# Minibinder variants against a flavodoxin-like domain

The target was a flavodoxin-like domain-containing protein from Pseudomonadota.

Target sequence: MTSIAIFVGTESGNAQMVAEALNDELSRLEHDVEIIEDFDDGLEVLDGHEAIIISCSTHGLGELPDNIIPLHDAMKEDTPDLSAVKYGVIALGDQTYSDTFCQAGKDMDAVFTACGAKRVGVRLEVDACTQPLPDEEAIDWVKEWLDLL

Starting minibinder: MRRRRRRRRRKLLRRQRKNIRRQFRYLDRYFKKIERRNDPKLKKYVKEFYKIYRDYRRNLGSDIYVLYALLSEAKFIIRFLYRNFGVPPYYEF

Here is the predicted structure of the unmutated complex.
């Protein structure tokens, strides 16, 4: 049993739908899950989490969704010590915008690593063009991620 | 076993339908921004989106794959506007 926080970056709802699907699956597997979508208090949200899944959409031409910008910017400025944190990344994007494909999730991955967190497994990258059901992709991914944790 | 599997399936479909509705509302805002530009070259694509949105609203009870197909058609217009007219995708993926 592992306590898992899911940090959600989205405006249109895709990454939240992914987080809700993961919550159902992880709870079925007897893990405690907390979904976090409000990051206005900056770094406080990081307190007490040793396992984190980042579920993050990409806005426009590679921009972070507005709700997660405060966390990203605070982590980049202050570089808190996350060396006790293991994390995974589910990055959503669209290959039509190939120069910035999944860029928001890549940016979140980079800032967690810069703070010393350990990424478990591969970053899942979901392409809206070819993979219209990101929740189903994420459920398959999380089963592998749990085994590597 | 069958009841638990059916209950999980119904919960998944409700979540997906809720998300499709949220995405269409977000697309509505996007296409209203495009419409306010008053660009004659873009007008027909705004009209095409609202035909799709009307079909979506008329088909809310349809199979989930019908609803995703309508959403996909709408997103194709955003990709087309970017590729052919350079209109930024003020939309989230």
């Amino acid at each position: 049993m592992t306590s898992i926080a899911i940090f959600v970056g989205t405006e249109s709802g895709n990454a939240q739908m992914v987080a809700e699907a993961l919550n159902d699956e992880l709870s079925r597997l007897e893990h405690d899950v907390e979904i976090i979508e409000d990051f206005d208090d900056g770094l406080e949200v990081l307190d007490g989490h040793e396992a984190i899944i980042i579920s993050c959409s990409t806005h426009g031409l590679g921009e972070l969704p507005d709700n997660i910008i405060p966390l990203h910017d605070a982590m980049k400025e202050d570089t808190p010590d996350l060396s006790a944190v293991k994390y995974g990344v589910i990055a959503l994007g669209d290959q039509t915008y190939s120069d910035t494909f999944c860029q928001a999730g890549k940016d979140m991955d980079a800032v967690f690593t810069a703070c010393g967190a350990k990424r478990v497994g591969v970053r899942l990258e979901v392409d809206a063009c070819t993979q219209p059901l990101p929740d189903e992709e994420a459920i398959d991914w999380v089963k592998e991620w749990l085994d590597l944790l | 076993m069958r009841r638990r599997r059916r209950r999980r399936r119904r919960k998944l479909l409700r979540r997906q339908r809720k998300n499709i509705r949220r995405q269409f509302r977000y697309l509505d805002r996007y296409f209203k921004k495009i419409e306010r530009r008053n660009d004659p070259k873009l007008k027909k694509y705004v009209k095409e989106f609202y035909k799709i949105y009307r079909d979506y609203r008329r088909n809310l009870g349809s199979d989930i794959y019908v609803l995703y197909a309508l959403l996909s058609e709408a997103k194709f217009i955003i990709r087309f506007l970017y590729r052919n007219f350079g209109v930024p995708p003020y939309y989230e993926f």

All structures and outcomes here were computational predictions, and none was tested by experiment.

## The binder's helices and C-terminal loop

Variant 1 combined p.Asn19Lys, p.Tyr68Phe and p.Lys75Asn, and its predicted binding, summed up briefly, was far worse. In the starting design, binder Asn19 hydrogen-bonded to target Asn14 and lay against target Met17, binder Tyr68 rested on target Leu133, and binder Lys75 grazed target Asn14. The variant could not be placed reliably on the target. A long, charged lysine may have fitted poorly where a short amide had bonded, but no mutation was isolated. The starting design remained the current lead.

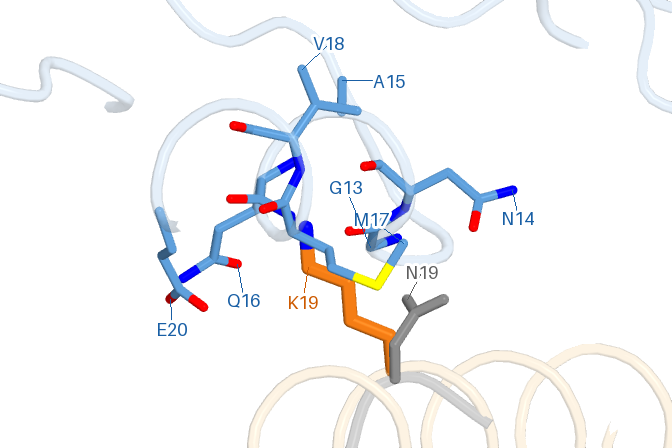
Binder p.Asn19Lys, laid onto the earlier pose, with the old side chain gray, the new one orange and target residues including Asn14 and Met17 blue. Only one of the repeated predictions is pictured each time, with dashes for its possible hydrogen bonds; the text follows the consensus of the predictions, so the two can differ.

Following p.Pro89Ile and p.Glu92Ser in its C-terminal loop, variant 2 was predicted to bind less tightly. Binder Ile89 kept proline's contacts with target Gly60, Leu61 and Tyr97. Binder Glu92 had hydrogen-bonded to target Thr10 and Ser12 and to the backbone of target Glu11 and Ser12. Serine bonded to target Ser12 and His59 but lost most of that network, probably because a short hydroxyl could not replace a carboxylate. Neither mutation was kept.

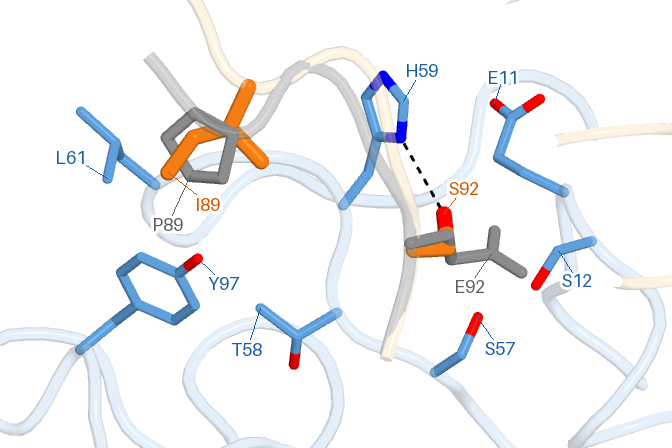
Binder p.Glu92Ser and p.Pro89Ile with target Glu11, Ser12, His59, Leu61 and Tyr97.

For variant 3, with p.Gln16Met, p.Asn19Asp and p.Pro89Ala, the computed change in binding was a large decrease. No dependable bound arrangement emerged. Methionine presumably gave up the hydrogen bond from binder Gln16 to target Asp135, aspartate brought negative charge toward an acidic target, and alanine offered less packing surface than proline. Any of these could have mattered, and all were dropped.

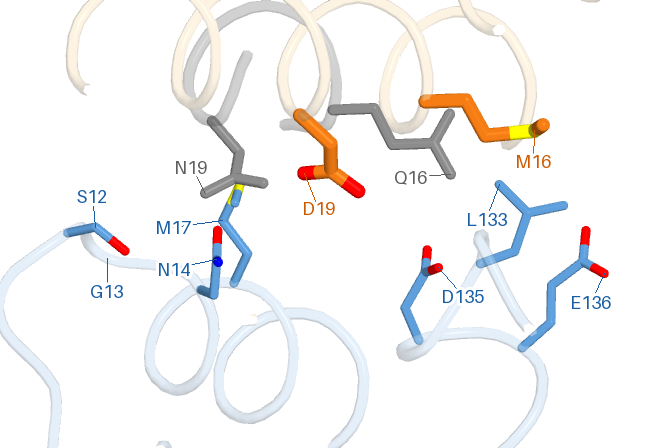
Binder p.Asn19Asp and p.Gln16Met with target Asn14, Met17, Asp135 and Glu136.

Variant 4 was logged as p.Leu12Met and p.Glu92Leu. Predicted affinity worsened. Binder Met12 reached target Glu136, where leucine had only brushed target Asp135. Binder Leu92 settled against target His59, Gly60 and Tyr97, abandoning the hydrogen bonds to the target's Thr10–Ser12 loop. This again suggested that the loop favored a hydrogen-bond acceptor with glutamate's reach. The current lead stood.

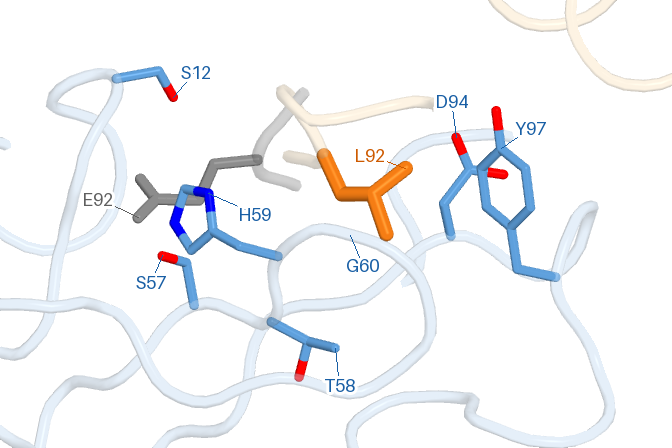
Binder p.Glu92Leu with target Ser12, His59, Gly60 and Tyr97.

When p.Pro89Gln and p.Glu92Leu were applied in variant 5, modelled binding went down sharply. Binder Gln89 hydrogen-bonded to target Tyr97 but left target Gly60 and Leu61, and binder Leu92 touched only target Thr58. Backbone bonds from binder Tyr91 to target Gly60 and from binder Phe93 to target Thr58 also disappeared, suggesting that the pair had unseated the binder's loop. Both were discarded.

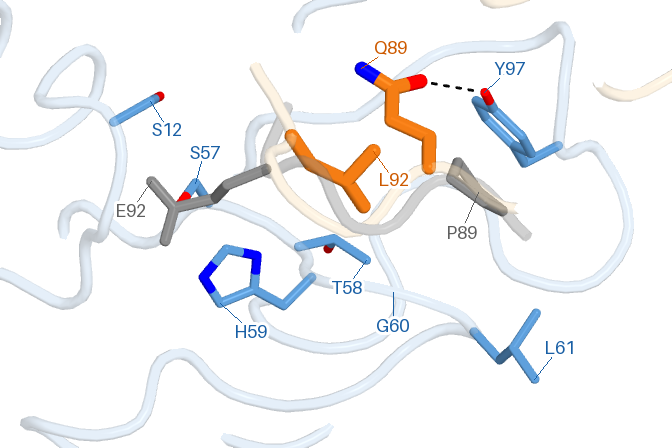
Binder p.Glu92Leu and p.Pro89Gln with target Thr58, Gly60, Leu61 and Tyr97.

## Around target Ser12 and Thr96

Relative to the current lead, p.Arg22Lys and p.Arg83Leu made variant 6 a better predicted binder. Binder Arg22 had hydrogen-bonded to target Gln16 and the backbone of target Glu11 and Ser12, whereas lysine hardly reached that surface. Binder Leu83 lay against target Thr96, as arginine had. Leucine may have suited threonine's methyl group, but the contacts did not explain the gain. Variant 6 became the current lead.

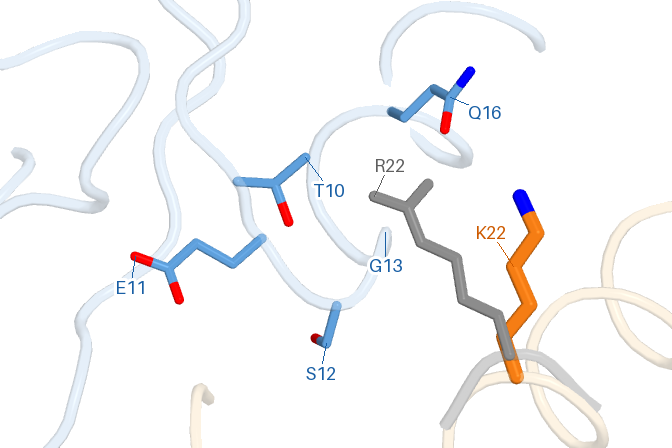
Binder p.Arg22Lys with target Glu11, Ser12, Gly13 and Gln16.

In short, the prediction for p.Tyr26Asn and p.Tyr90Leu, variant 7, was much worse. The ring of binder Tyr26 had leaned on target Ser12, which the smaller asparagine only skimmed. Binder position 90 made no lasting contact before or after. Binder Gln23 lost its hydrogen bonds to target Ser12, and binder Tyr91 its backbone bond to target Gly60, so the fit may have loosened at two target loops. Neither mutation was retained.

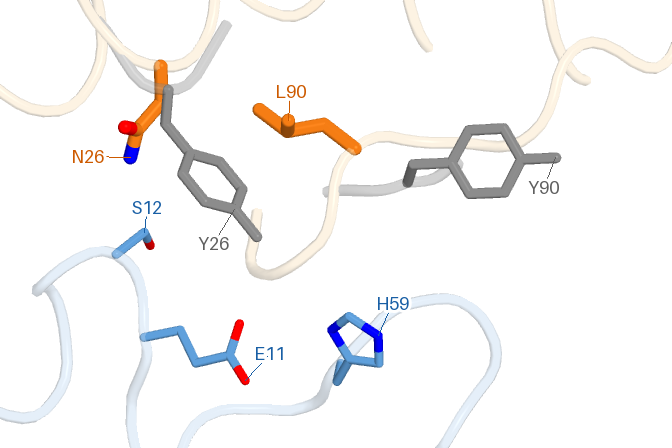
Binder p.Tyr26Asn and p.Tyr90Leu with target Glu11, Ser12 and His59.

## The target's Asp135–Glu136 patch and His59

Following p.Arg8Glu and p.Gln16Arg in the first helix, variant 8 was expected to bind about as tightly as the current lead. Binder Glu8 removed a like-charge pairing with target Arg28 but scarcely contacted it. Binder Arg16 replaced glutamine's hydrogen bonds to target Asp135 and Glu136 with salt bridges and also met target Leu133. Losses elsewhere, including the bonds from binder Gln23 to target Ser12, may have offset the better charge match. Variant 6 stayed the current lead.

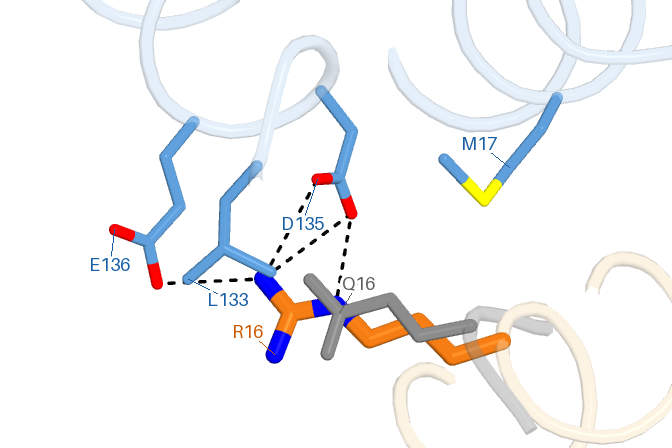
Binder p.Gln16Arg with target Met17, Leu133, Asp135 and Glu136.

For variant 9, with p.Gln16Arg and p.Tyr90Asp, the predicted change in binding was essentially none. Binder Arg16 formed the same salt bridges, and binder Asp90 hydrogen-bonded to target His59, where tyrosine had lacked a stable partner. Binder Gln23 again lost target Ser12, and binder Leu12 lost target Glu136, an apparently even trade. The pair was not adopted.

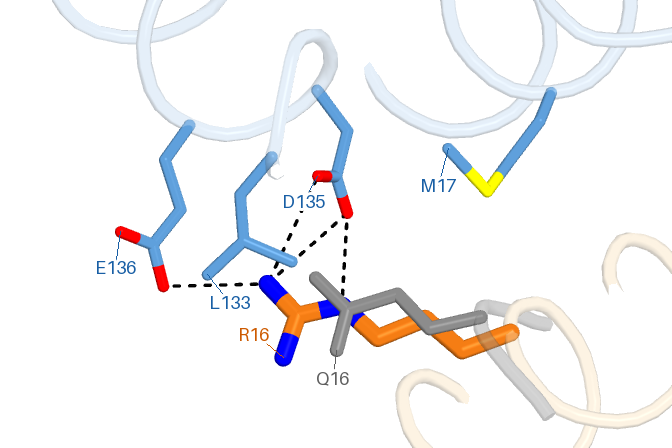
Binder p.Gln16Arg beside target Leu133, Asp135 and Glu136.

Variant 10 was logged as p.Lys75Leu and p.Tyr90Asp. Predicted affinity improved. Binder Asp90 again bonded to target His59, this time with the bonds of binder Gln23 preserved, and binder Lys22 settled against target Ser12 and Gly13. Neither lysine nor leucine at binder position 75 held a persistent target contact, so any effect there was probably indirect, perhaps through the stability of the third helix. Neither mutation could be credited alone, and both entered the current lead.

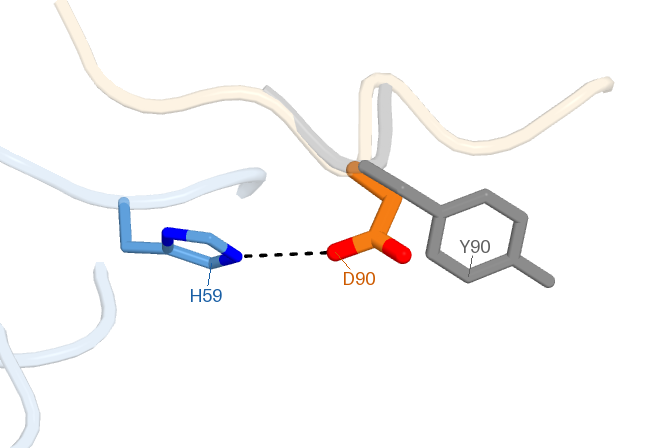
Binder p.Tyr90Asp with target His59.

With p.Gln16Arg, p.Ser62Gln and p.Tyr65Val applied in variant 11, computed binding stayed roughly flat. Binder Arg16 touched target Leu133 but formed a salt bridge only with target Asp135. Binder position 62 remained without a regular partner, and binder Val65 gave up tyrosine's faint contact with target Leu133, suggesting that both positions were peripheral. The current lead was unchanged.

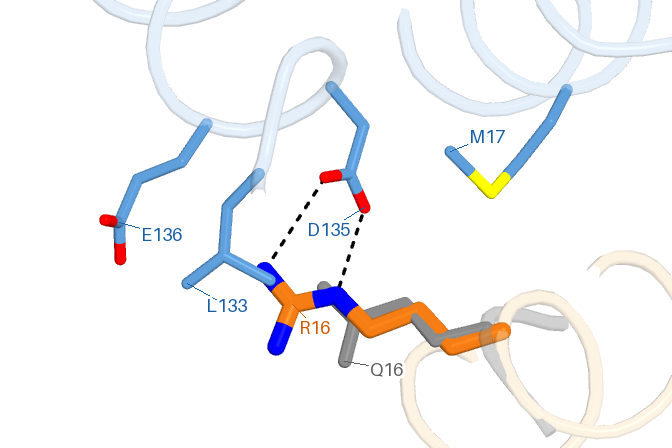
Binder p.Gln16Arg near target Met17, Leu133 and Asp135.

Relative to the current lead, p.Leu12Arg and p.Gln16Arg made variant 12 an about equivalent predicted binder. Binder Arg16 paired with both target Asp135 and Glu136. Binder Arg12, however, lost leucine's packing against target Glu136 and only grazed target Asp135, so the second positive charge added no salt bridge. Binder Tyr68 also lost contact with target Pro132. The variant was set aside.

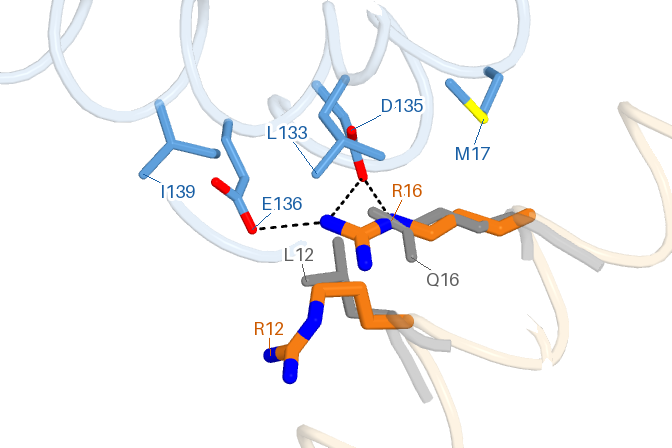
Binder p.Gln16Arg and p.Leu12Arg with target Leu133, Asp135, Glu136 and Ile139.

Variant 13 carried p.Gln16Arg, p.Tyr68Ile and p.Tyr91Phe, and its prediction was, in a word, better. Binder Arg16 again bridged to target Asp135 and Glu136. Binder Ile68 covered target Pro132 and Leu133, where tyrosine in the current lead had met only the proline, and binder Phe91 kept the backbone bond to target Gly60. Because earlier Arg16 variants had been neutral, the fit of a branched aliphatic side chain on this nonpolar patch was a plausible contributor, though it was not isolated. All three mutations were carried forward.

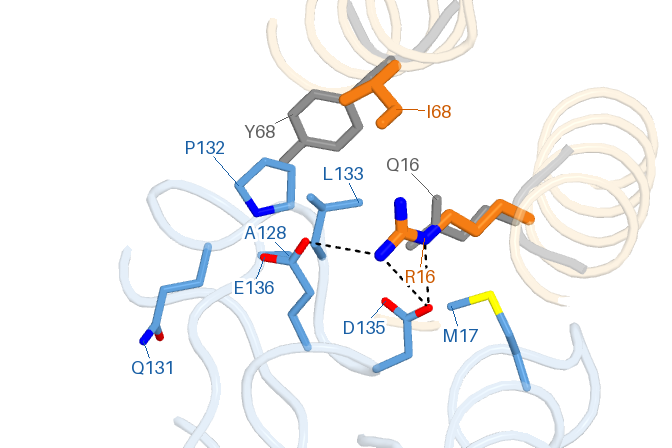
Binder p.Gln16Arg and p.Tyr68Ile with target Pro132, Leu133, Asp135 and Glu136.

## The target's Gly93–Tyr97 loop

Following p.Ile68Phe and p.Phe93Asn, variant 14 was predicted to bind far less tightly. Binder Phe93 had nestled against target Gly93, Asp94 and Tyr97 while its backbone bonded to target Ser57 and Thr58. Asparagine retained only the bond to target Thr58, probably being too small and polar to replace the ring. Binder Phe68 also lost target Pro132, so the cause may have been shared. Neither mutation was kept.

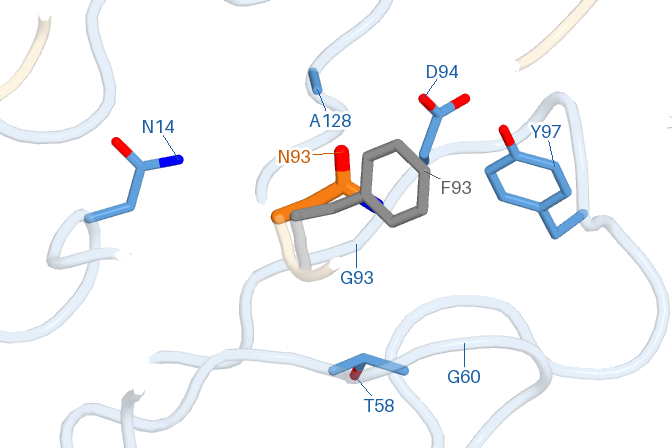
Binder p.Phe93Asn with target Thr58, Gly93, Asp94 and Tyr97.

For variant 15, with p.Tyr26Phe, p.Asp90Ser and p.Phe93Met, the modelled change in binding was a large decrease. Binder Phe26 preserved the packing against target Glu11 and Ser12, but binder Ser90 lost the hydrogen bond to target His59. Binder Met93 kept both backbone bonds yet no longer met target Tyr97, hinting that this site favored an aromatic ring over a flexible nonpolar chain. The current lead stood.

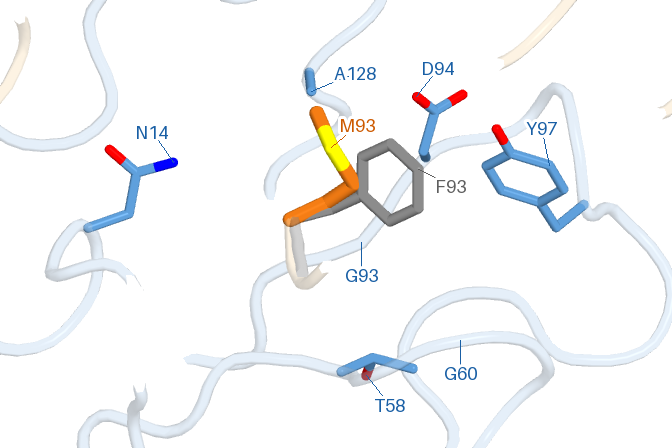
Binder p.Phe93Met with target Thr58, Gly93, Asp94 and Tyr97.

Variant 16 was logged as p.Arg79Gln and p.Asp90Glu. Predicted affinity worsened greatly, and no trustworthy complex was obtained. Binder Arg79 had formed a salt bridge with target Asp94 while lying along target Thr96 and Cys129. Neutral glutamine could not supply that charge, and the longer glutamate at binder position 90 may have misaligned the bond to target His59. Both were rejected.

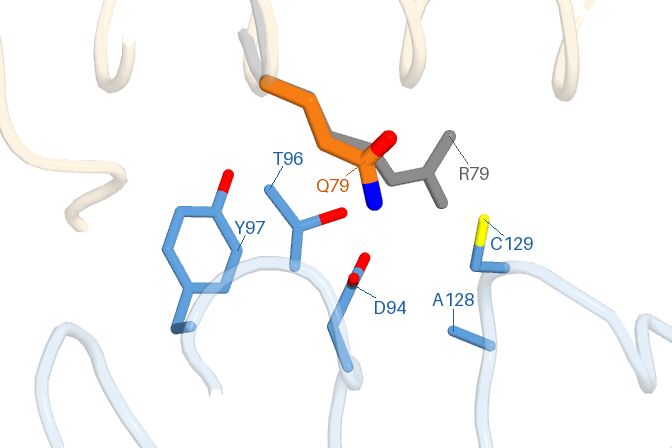
Binder p.Arg79Gln, laid onto the earlier pose, with target Asp94, Thr96 and Cys129.

## The whole interface

The best design overall was variant 13, predicted to be far better than the start. It carried p.Gln16Arg, p.Arg22Lys, p.Tyr68Ile, p.Lys75Leu, p.Arg83Leu, p.Tyr90Asp and p.Tyr91Phe.

Final sequence: MRRRRRRRRRKLLRRRRKNIRKQFRYLDRYFKKIERRNDPKLKKYVKEFYKIYRDYRRNLGSDIYVLIALLSEALFIIRFLYLNFGVPPDFEF

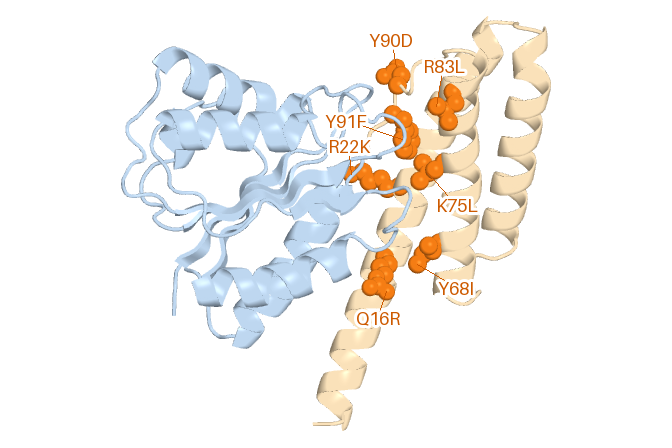
The final complex, with the target pale blue, the binder pale orange and side chains that differ from the start as orange spheres.

The predictions favored a binder whose C-terminal loop lay closely among the target's loops. That meant a carboxylate at binder Glu92 for target Thr10–Ser12, an aromatic ring at binder Phe93 against target Tyr97, binder Pro89 against target Gly60 and Leu61, and a short acid at binder position 90 for target His59. Backbone bonds from binder positions 91 and 93 completed the fit.

Along the helices, the favored design placed positive side chains opposite target acids: binder Lys11 and Arg15 at target Asp24, and binder Arg79 at target Asp94. Either glutamine or arginine served at binder position 16. It also kept amides at binder positions 19 and 23 for target Asn14, a ring at binder position 26 over target Ser12, and binder Ile68 on target Pro132 and Leu133.

The predictions disfavored every variant that replaced binder Asn19, Tyr26, Arg79, Pro89, Glu92 or Phe93, although each was changed alongside other residues. They also did not reliably reward extra salt bridges, which repeatedly came with lost contacts elsewhere.